# Mutating a minibinder against a Pseudonocardiaceae monooxygenase

The target was a monooxygenase from a Pseudonocardiaceae bacterium, or possibly one domain of it: MDQPLTLATVLIRGRMLLPVEWVWLARDPAAVRLCVSRSQYGSPPRPVPSRENPPERPPPGVAMWCVARAQLRDALAGRRPGFGHVVLATSPHRRRVLGIALWTADGWWRAITDSHVATQFLGESYAHVSSDREAVMVAAAANRLDPARLAELEGEAT

The starting design was a 63-residue minibinder: SSKKELIKELEKIAKKYFTPEELKEIEKEYNEDFDEDDDEDSEDYKDNMIIVIANKLIQKIKS

In silico complex, binder last:
Amino acid sequence: MDQPLTLATVLIRGRMLLPVEWVWLARDPAAVRLCVSRSQYGSPPRPVPSRENPPERPPPGVAMWCVARAQLRDALAGRRPGFGHVVLATSPHRRRVLGIALWTADGWWRAITDSHVATQFLGESYAHVSSDREAVMVAAAANRLDPARLAELEGEAT
Amino acid sequence: SSKKELIKELEKIAKKYFTPEELKEIEKEYNEDFDEDDDEDSEDYKDNMIIVIANKLIQKIKS
Repeated sequence: MDQPLTLATVLIRGRMLLPVEWVWLARDPAAVRLCVSRSQYGSPPRPVPSRENPPERPPPGVAMWCVARAQLRDALAGRRPGFGHVVLATSPHRRRVLGIALWTADGWWRAITDSHVATQFLGESYAHVSSDREAVMVAAAANRLDPARLAELEGEAT
Repeated sequence: SSKKELIKELEKIAKKYFTPEELKEIEKEYNEDFDEDDDEDSEDYKDNMIIVIANKLIQKIKS
């Protein structure tokens, strides 16, 4: 699959309702993008630039955050939230609710979204690239950046 | 506007896009985790209504 996997939903913060797309790329399977758009009910907050964000720039009126796919999985399973610019949590009392805290230019911005949509999206992404395949791809990428491996390749070129 | 006003607006829009049968299924869905004793004016119930209706509308309009 060389096209993005996308699934549309909403973020809700009080009376503010913003359209959202979950976005996942098979070539970068460990990361999931959350794309939040302006609506008649409000505008998305501004993300803080991060070295770990994808280089892709969103369209005008769209704000994007990146979160580990494993972090989304753990949150939906009821495990402790991770750290980073996106914090996700569920509650046993609110079975349909996924809580989201986004780190923004104005501090933490909190909203909720549909956990069933996030679960469906996650399942579709794992059907394309499993967690085992993701681990292999991450390890392979890390090995290409290893200075010791680079030095070995240079020695072979003599 | 209040969450009650947002719900009213979403219900009005939903009547434009869904059949009566589909609206009954949507109502069943947002009541799934709540029972007769739950307060329909609670913030949790209102948030759940908004989530379910808004997601159904987005899926319908995109299709």

The site combined hydrophobic strand residues (V10, I12, L17 and I112) with polar T9 and D114, bordered by loops carrying R15, Y41 and the basic run R94, R95 and R96. The binder laid helix 3 across the strands, brought helix 1 against target R15 and Y41, and met the basic run with acidic side chains.

Every structure and binding outcome here was computed from a model of the interface, not measured. Each mutant was made from and compared with the baseline, the best design up to that point.

## S1→R

Computed binding went down with S1→R. The binder's N-terminal serine had no lasting contact with the target, and the mutant could not be placed reliably, so the contacts did not explain the loss.

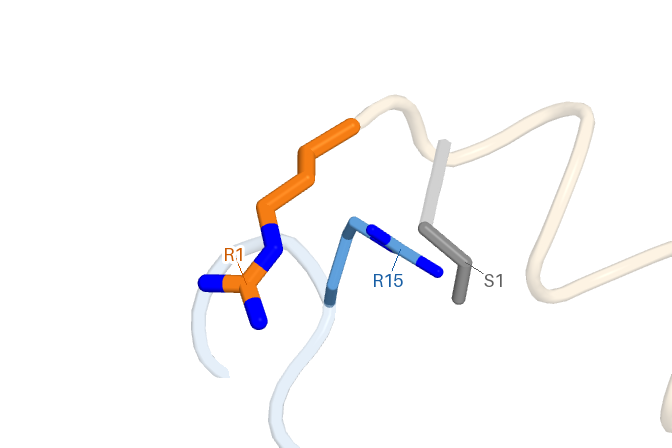
S1→R near target R15, with the old side chain in gray, the new one in orange and the target in blue. In every panel, a dashed line is a polar contact in that particular model; the description keeps to bonds found in a majority of the models.

## D47→Y

D47→Y was predicted to destabilize the complex greatly. From helix 3, the aspartate had formed a salt bridge with target R94 and rested against I112. The mutant had no dependable binding position, probably because tyrosine removed the charge and added a bulky ring.

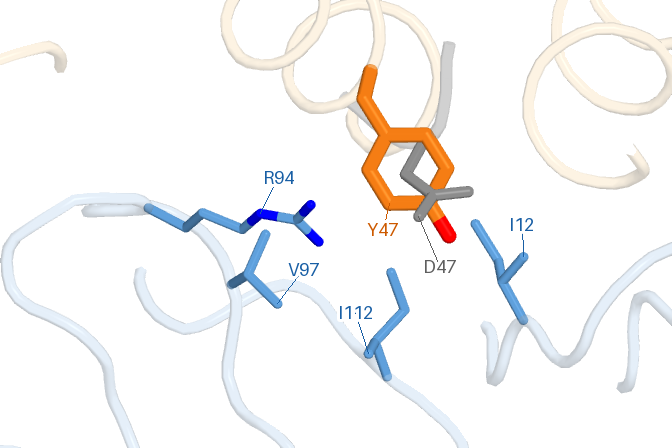
D47→Y with target I12, R94, V97 and I112.

## E29→D

E29→D left computed binding about the same and was not kept. The shorter acid on helix 2 preserved the salt bridge to target R96 but no longer lay against that side chain, while binder A54 gained contact with target L17. Charge seemed to matter more here than length.

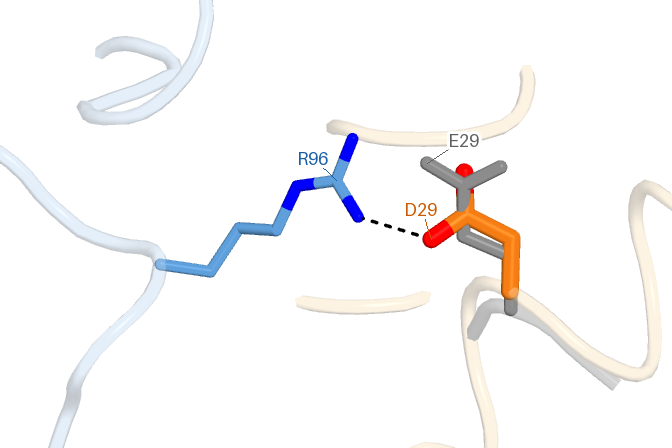
E29→D beside target R96.

## I51→Y

The I51→Y mutant was far inferior by the score. This helix 3 isoleucine had nestled among target I12, I112 and D114. With tyrosine, the model found no convincing arrangement, suggesting that the space could not take a large ring with a polar tip.

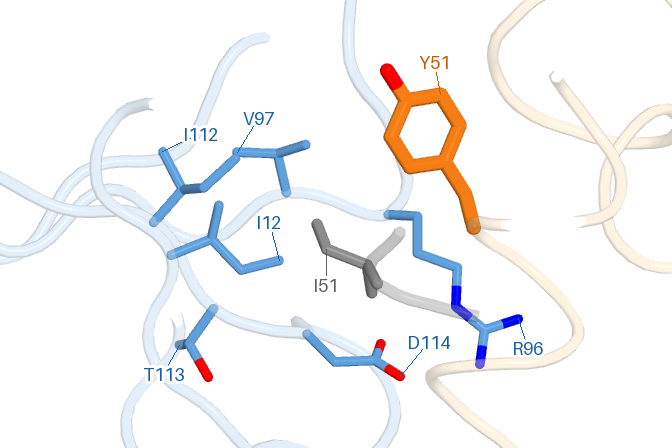
I51→Y, laid onto the baseline's pose, with target I12, R96, V97, I112, T113 and D114.

## N31→K

N31→K was roughly level by the score, so the baseline stood. Neither side chain at this helix 2 position engaged the target consistently. Elsewhere, binder D33 lost its salt bridge to target R95 and binder I51 lost contact with target I112, at no evident net cost.

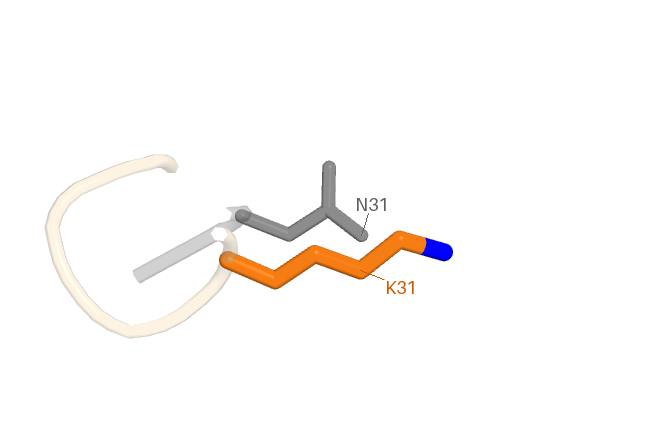
N31→K, with no target residue near enough to draw.

## S2→D

By the model, S2→D was about as likely to bind as the baseline, and it was set aside. Both side chains at this loop position leaned on target R15. Binder D33 traded its salt bridge to target R95 for a backbone hydrogen bond, and binder I58 reached target P19. Binder K3 and I51 parted from target G14 and I112, respectively, so gains and losses may have cancelled.

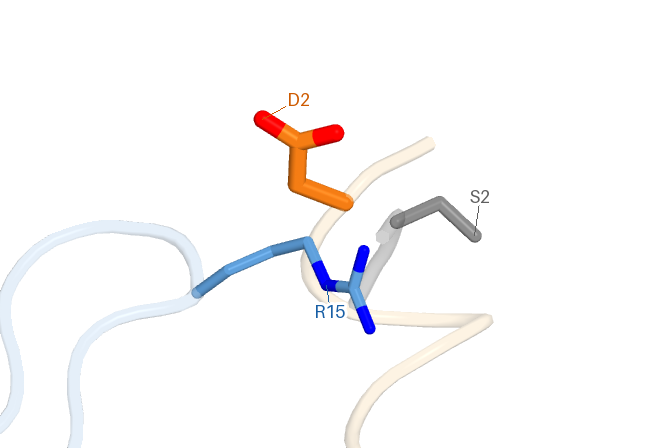
S2→D beside target R15.

## V52→H

V52→H was predicted to destabilize the complex. The helix 3 valine had sat against target R96, and the mutant's placement was uncertain. A larger, more polar ring may have fitted poorly beside the arginine.

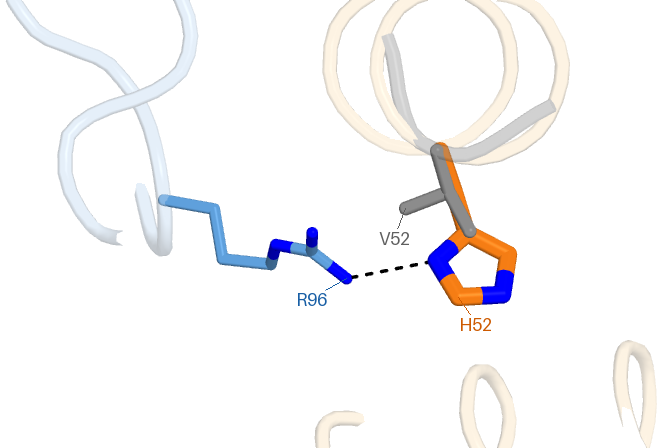
V52→H next to target R96.

## E29→P

Computed binding fell steeply with E29→P, and no trustworthy complex emerged. Proline could not supply the salt bridge to target R96 that both glutamate and aspartate had made. Lacking a backbone amide hydrogen, it may also have disrupted helix 2.

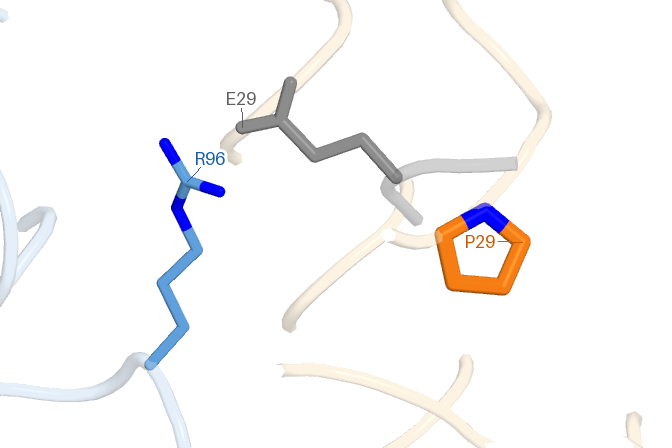
E29→P with target R96.

## N55→I

The model rated N55→I much less likely to bind. The helix 3 asparagine had hydrogen-bonded to target T9 and D114. An isoleucine side chain cannot make such bonds, and leaving those polar groups unpartnered could explain why the mutant found no clear position.

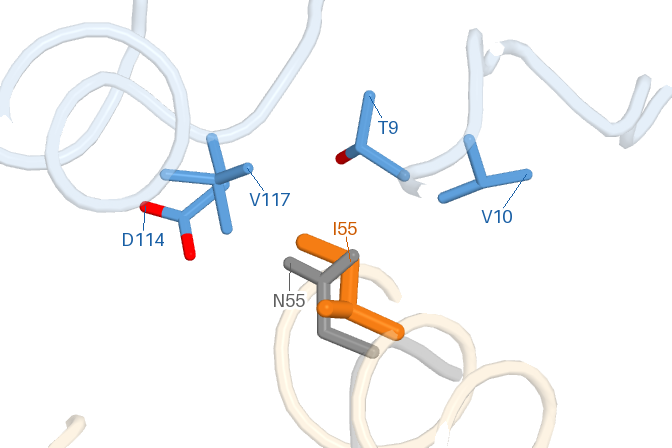
N55→I among target T9, V10, D114 and V117.

## D44→Q

D44→Q made little difference to computed binding and was not carried forward. The helix 3 aspartate had formed a salt bridge with target R94, whereas glutamine only grazed H93 and R94. Binder K3 and I51 also lost their respective contacts with target G14 and I112. The bridge was perhaps dispensable because binder D47 paired with the same arginine.

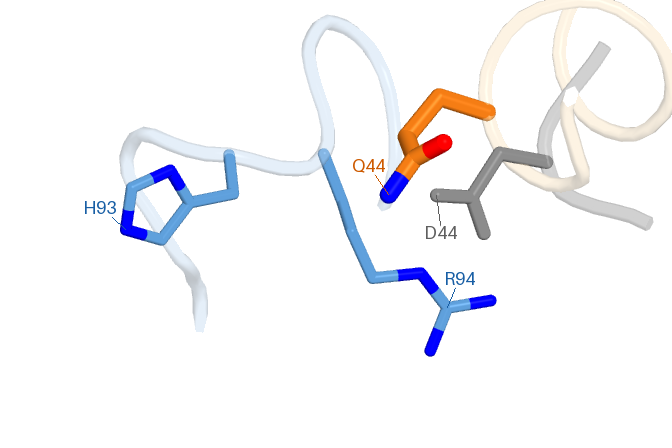
D44→Q near target H93 and R94.

## I50→A

I50→A proved far inferior by the score. The isoleucine on helix 3 had made hydrophobic contact with target I12, and the mutant could not be positioned with confidence. Alanine's lone methyl group probably left a gap.

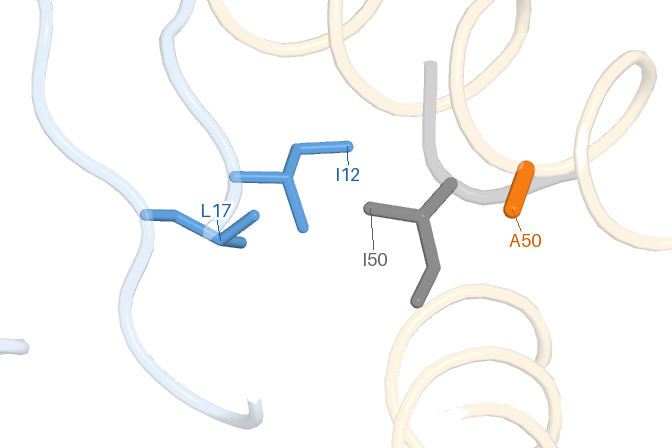
I50→A with target I12 and L17.

## N55→E

With N55→E, computed binding went down. Asparagine's hydrogen bonds to target T9 and D114 gave way to an uncertain arrangement. Charged glutamate cannot donate a side-chain hydrogen bond, and it may have repelled target D114.

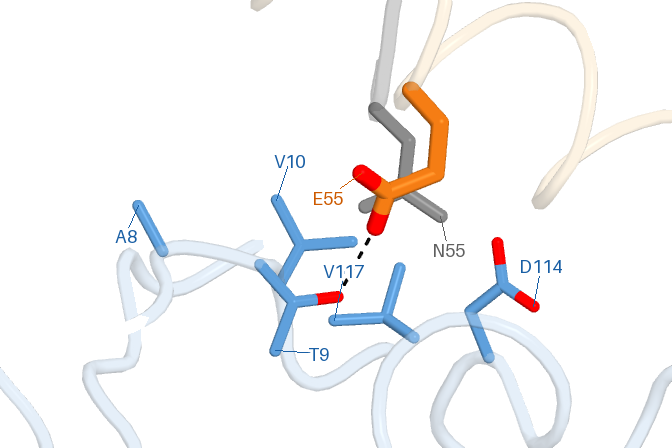
N55→E among target A8, T9, V10, D114 and V117.

## K3→R

The K3→R mutant was less likely to bind, by the model. The helix 1 lysine had lain against target G14, while the mutant yielded no reliable geometry. The charge was unchanged, so arginine's broader tip may have been responsible, though the contacts did not establish this.

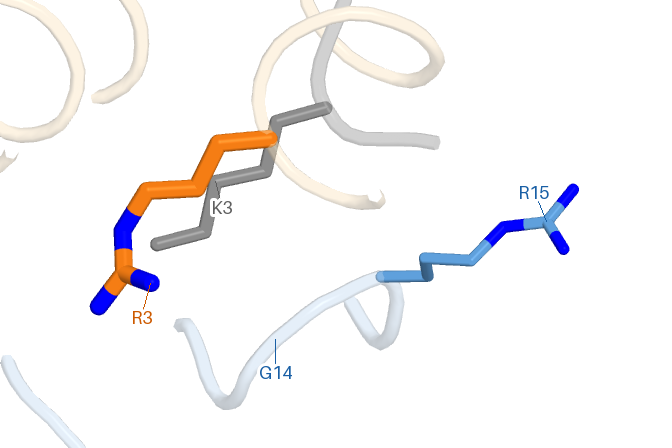
K3→R beside target G14 and R15.

## V52→L

V52→L was predicted to destabilize the complex severely. Valine had fitted against target R96, but leucine, although still hydrophobic, left the binder without a well-defined position. Together with the histidine result, this suggested little room for a larger side chain.

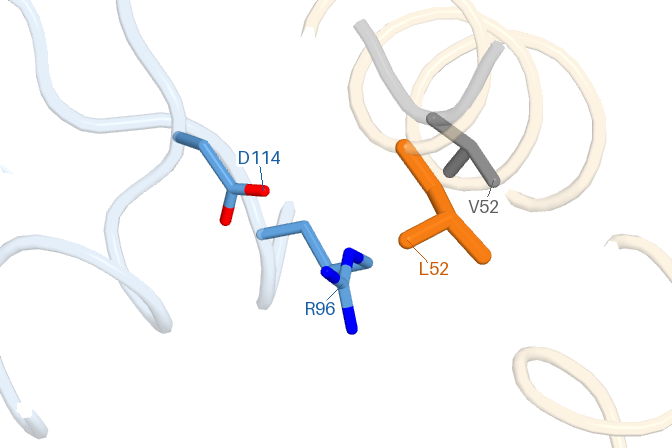
V52→L with target R96 and D114.

## K62→M

Computed binding went up with K62→M, which became the baseline. Near the end of helix 3, lysine had only brushed target A8, whereas methionine settled against target P19, a plausible match between a flexible nonpolar chain and a nonpolar ring.

The binder also shifted. Its D33 gained a backbone hydrogen bond to target R95, and its F34 met the same arginine. Binder L6 and E9 lost a contact and a hydrogen bond, respectively, with target Y41, while binder K3 left target G14 and approached the like-charged R94. The predicted gain may therefore have reflected more than the methionine's own contact.

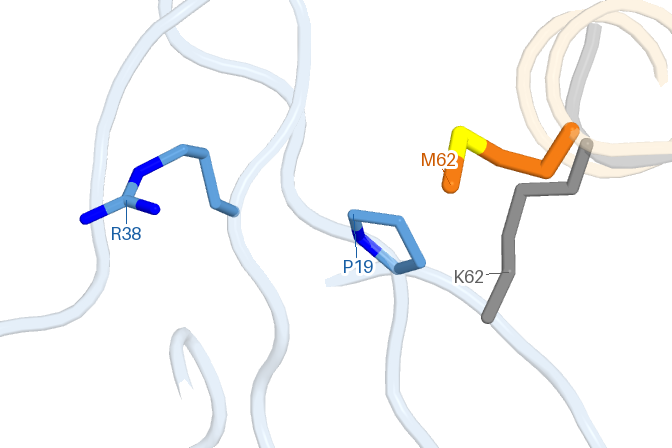
K62→M, with the old binder laid onto the new pose, near target P19 and R38.

## N55→T

N55→T was superior by the score and was carried forward with M62. In the shifted baseline, asparagine had hydrogen-bonded only to target T9. Threonine stayed against T9 and bonded to both T9 and D114. Its compact hydroxyl-bearing side chain probably suited this polar spot in a way isoleucine and glutamate had not, although those were tested before the shift.

Binder E9 regained its hydrogen bond to target Y41, binder L6 met target L17, and binder K3 was no longer close to target R94. In exchange, target R95 lost its contact with binder F34 and a backbone hydrogen bond with binder D44.

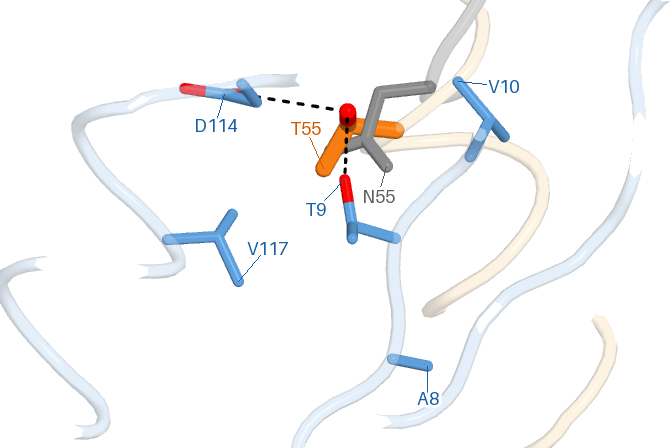
N55→T among target A8, T9, V10, D114 and V117.

## I51→L

I51→L was predicted to stabilize the complex and joined the baseline. Leucine kept isoleucine's contacts with target I12 and D114 but exchanged V97 and I112 for T113. Binder K3 returned to target G14 and binder A54 reached target L17, although binder T55 lost its hydrogen bond to target D114. Unlike tyrosine, leucine changed the shape without adding volume, which may have let helix 3 seat better.

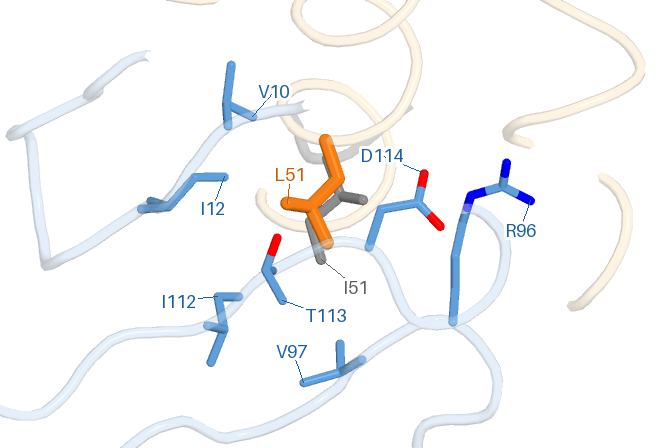
I51→L with target V10, I12, R96, V97, I112, T113 and D114.

## A54→I

Computed binding dropped sharply with A54→I, and the baseline stood. Both side chains touched target V10 and L17 from helix 3, but in the mutant, binder K3 lost target G14 and binder E9 lost its hydrogen bond and contact with target Y41. The added bulk may have wedged helix 1 away from its partners.

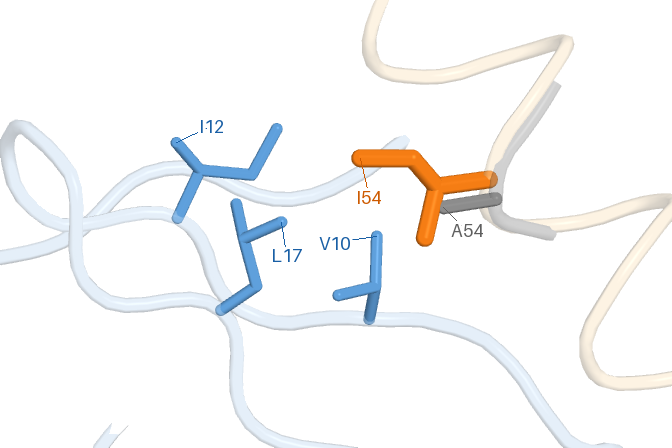
A54→I against target V10, I12 and L17.

## The final design: I51→L + N55→T + K62→M

The best design overall was far superior to the start by the score: SSKKELIKELEKIAKKYFTPEELKEIEKEYNEDFDEDDDEDSEDYKDNMILVIATKLIQKIMS

Its interface was predicted with confidence. In the final model, binder I58 lay against target P19, binder M62 touched target E21, and binder Q59 hydrogen-bonded to the backbone of target A8. The methionine's partner thus varied between models.

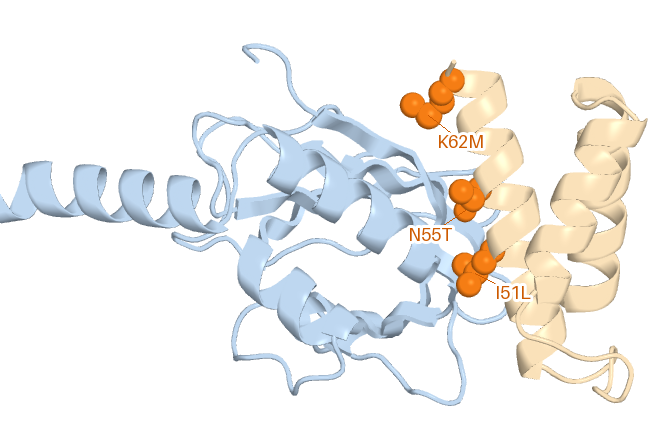
The final complex, with the target in pale blue, the binder in pale orange and the mutated side chains L51, T55 and M62 as orange spheres.

## What this target wants from a binder

The predictions favored a closely fitted helix 3 over the target's hydrophobic strands. Binder positions 50 and 51 suited substantial aliphatic side chains against target I12, with leucine the best tried at 51. Small residues were preferred at binder positions 52 and 54, valine beside target R96 and alanine against V10 and L17. Binder position 55 favored a compact hydrogen-bonding partner for target T9, and position 62 favored methionine over lysine.

Around this core, the model favored acids at binder positions 29 and 47, facing target R96 and R94, while the charge at 44 was dispensable. Helix 1 contacts with target G14 and Y41 may have helped, though one improvement came despite their loss. The binder changes to avoid, by these predictions, were extra bulk at 51, 52 or 54, truncation at 50, isoleucine or glutamate at 55, tyrosine at 47, proline at 29, and arginine at 1 or 3.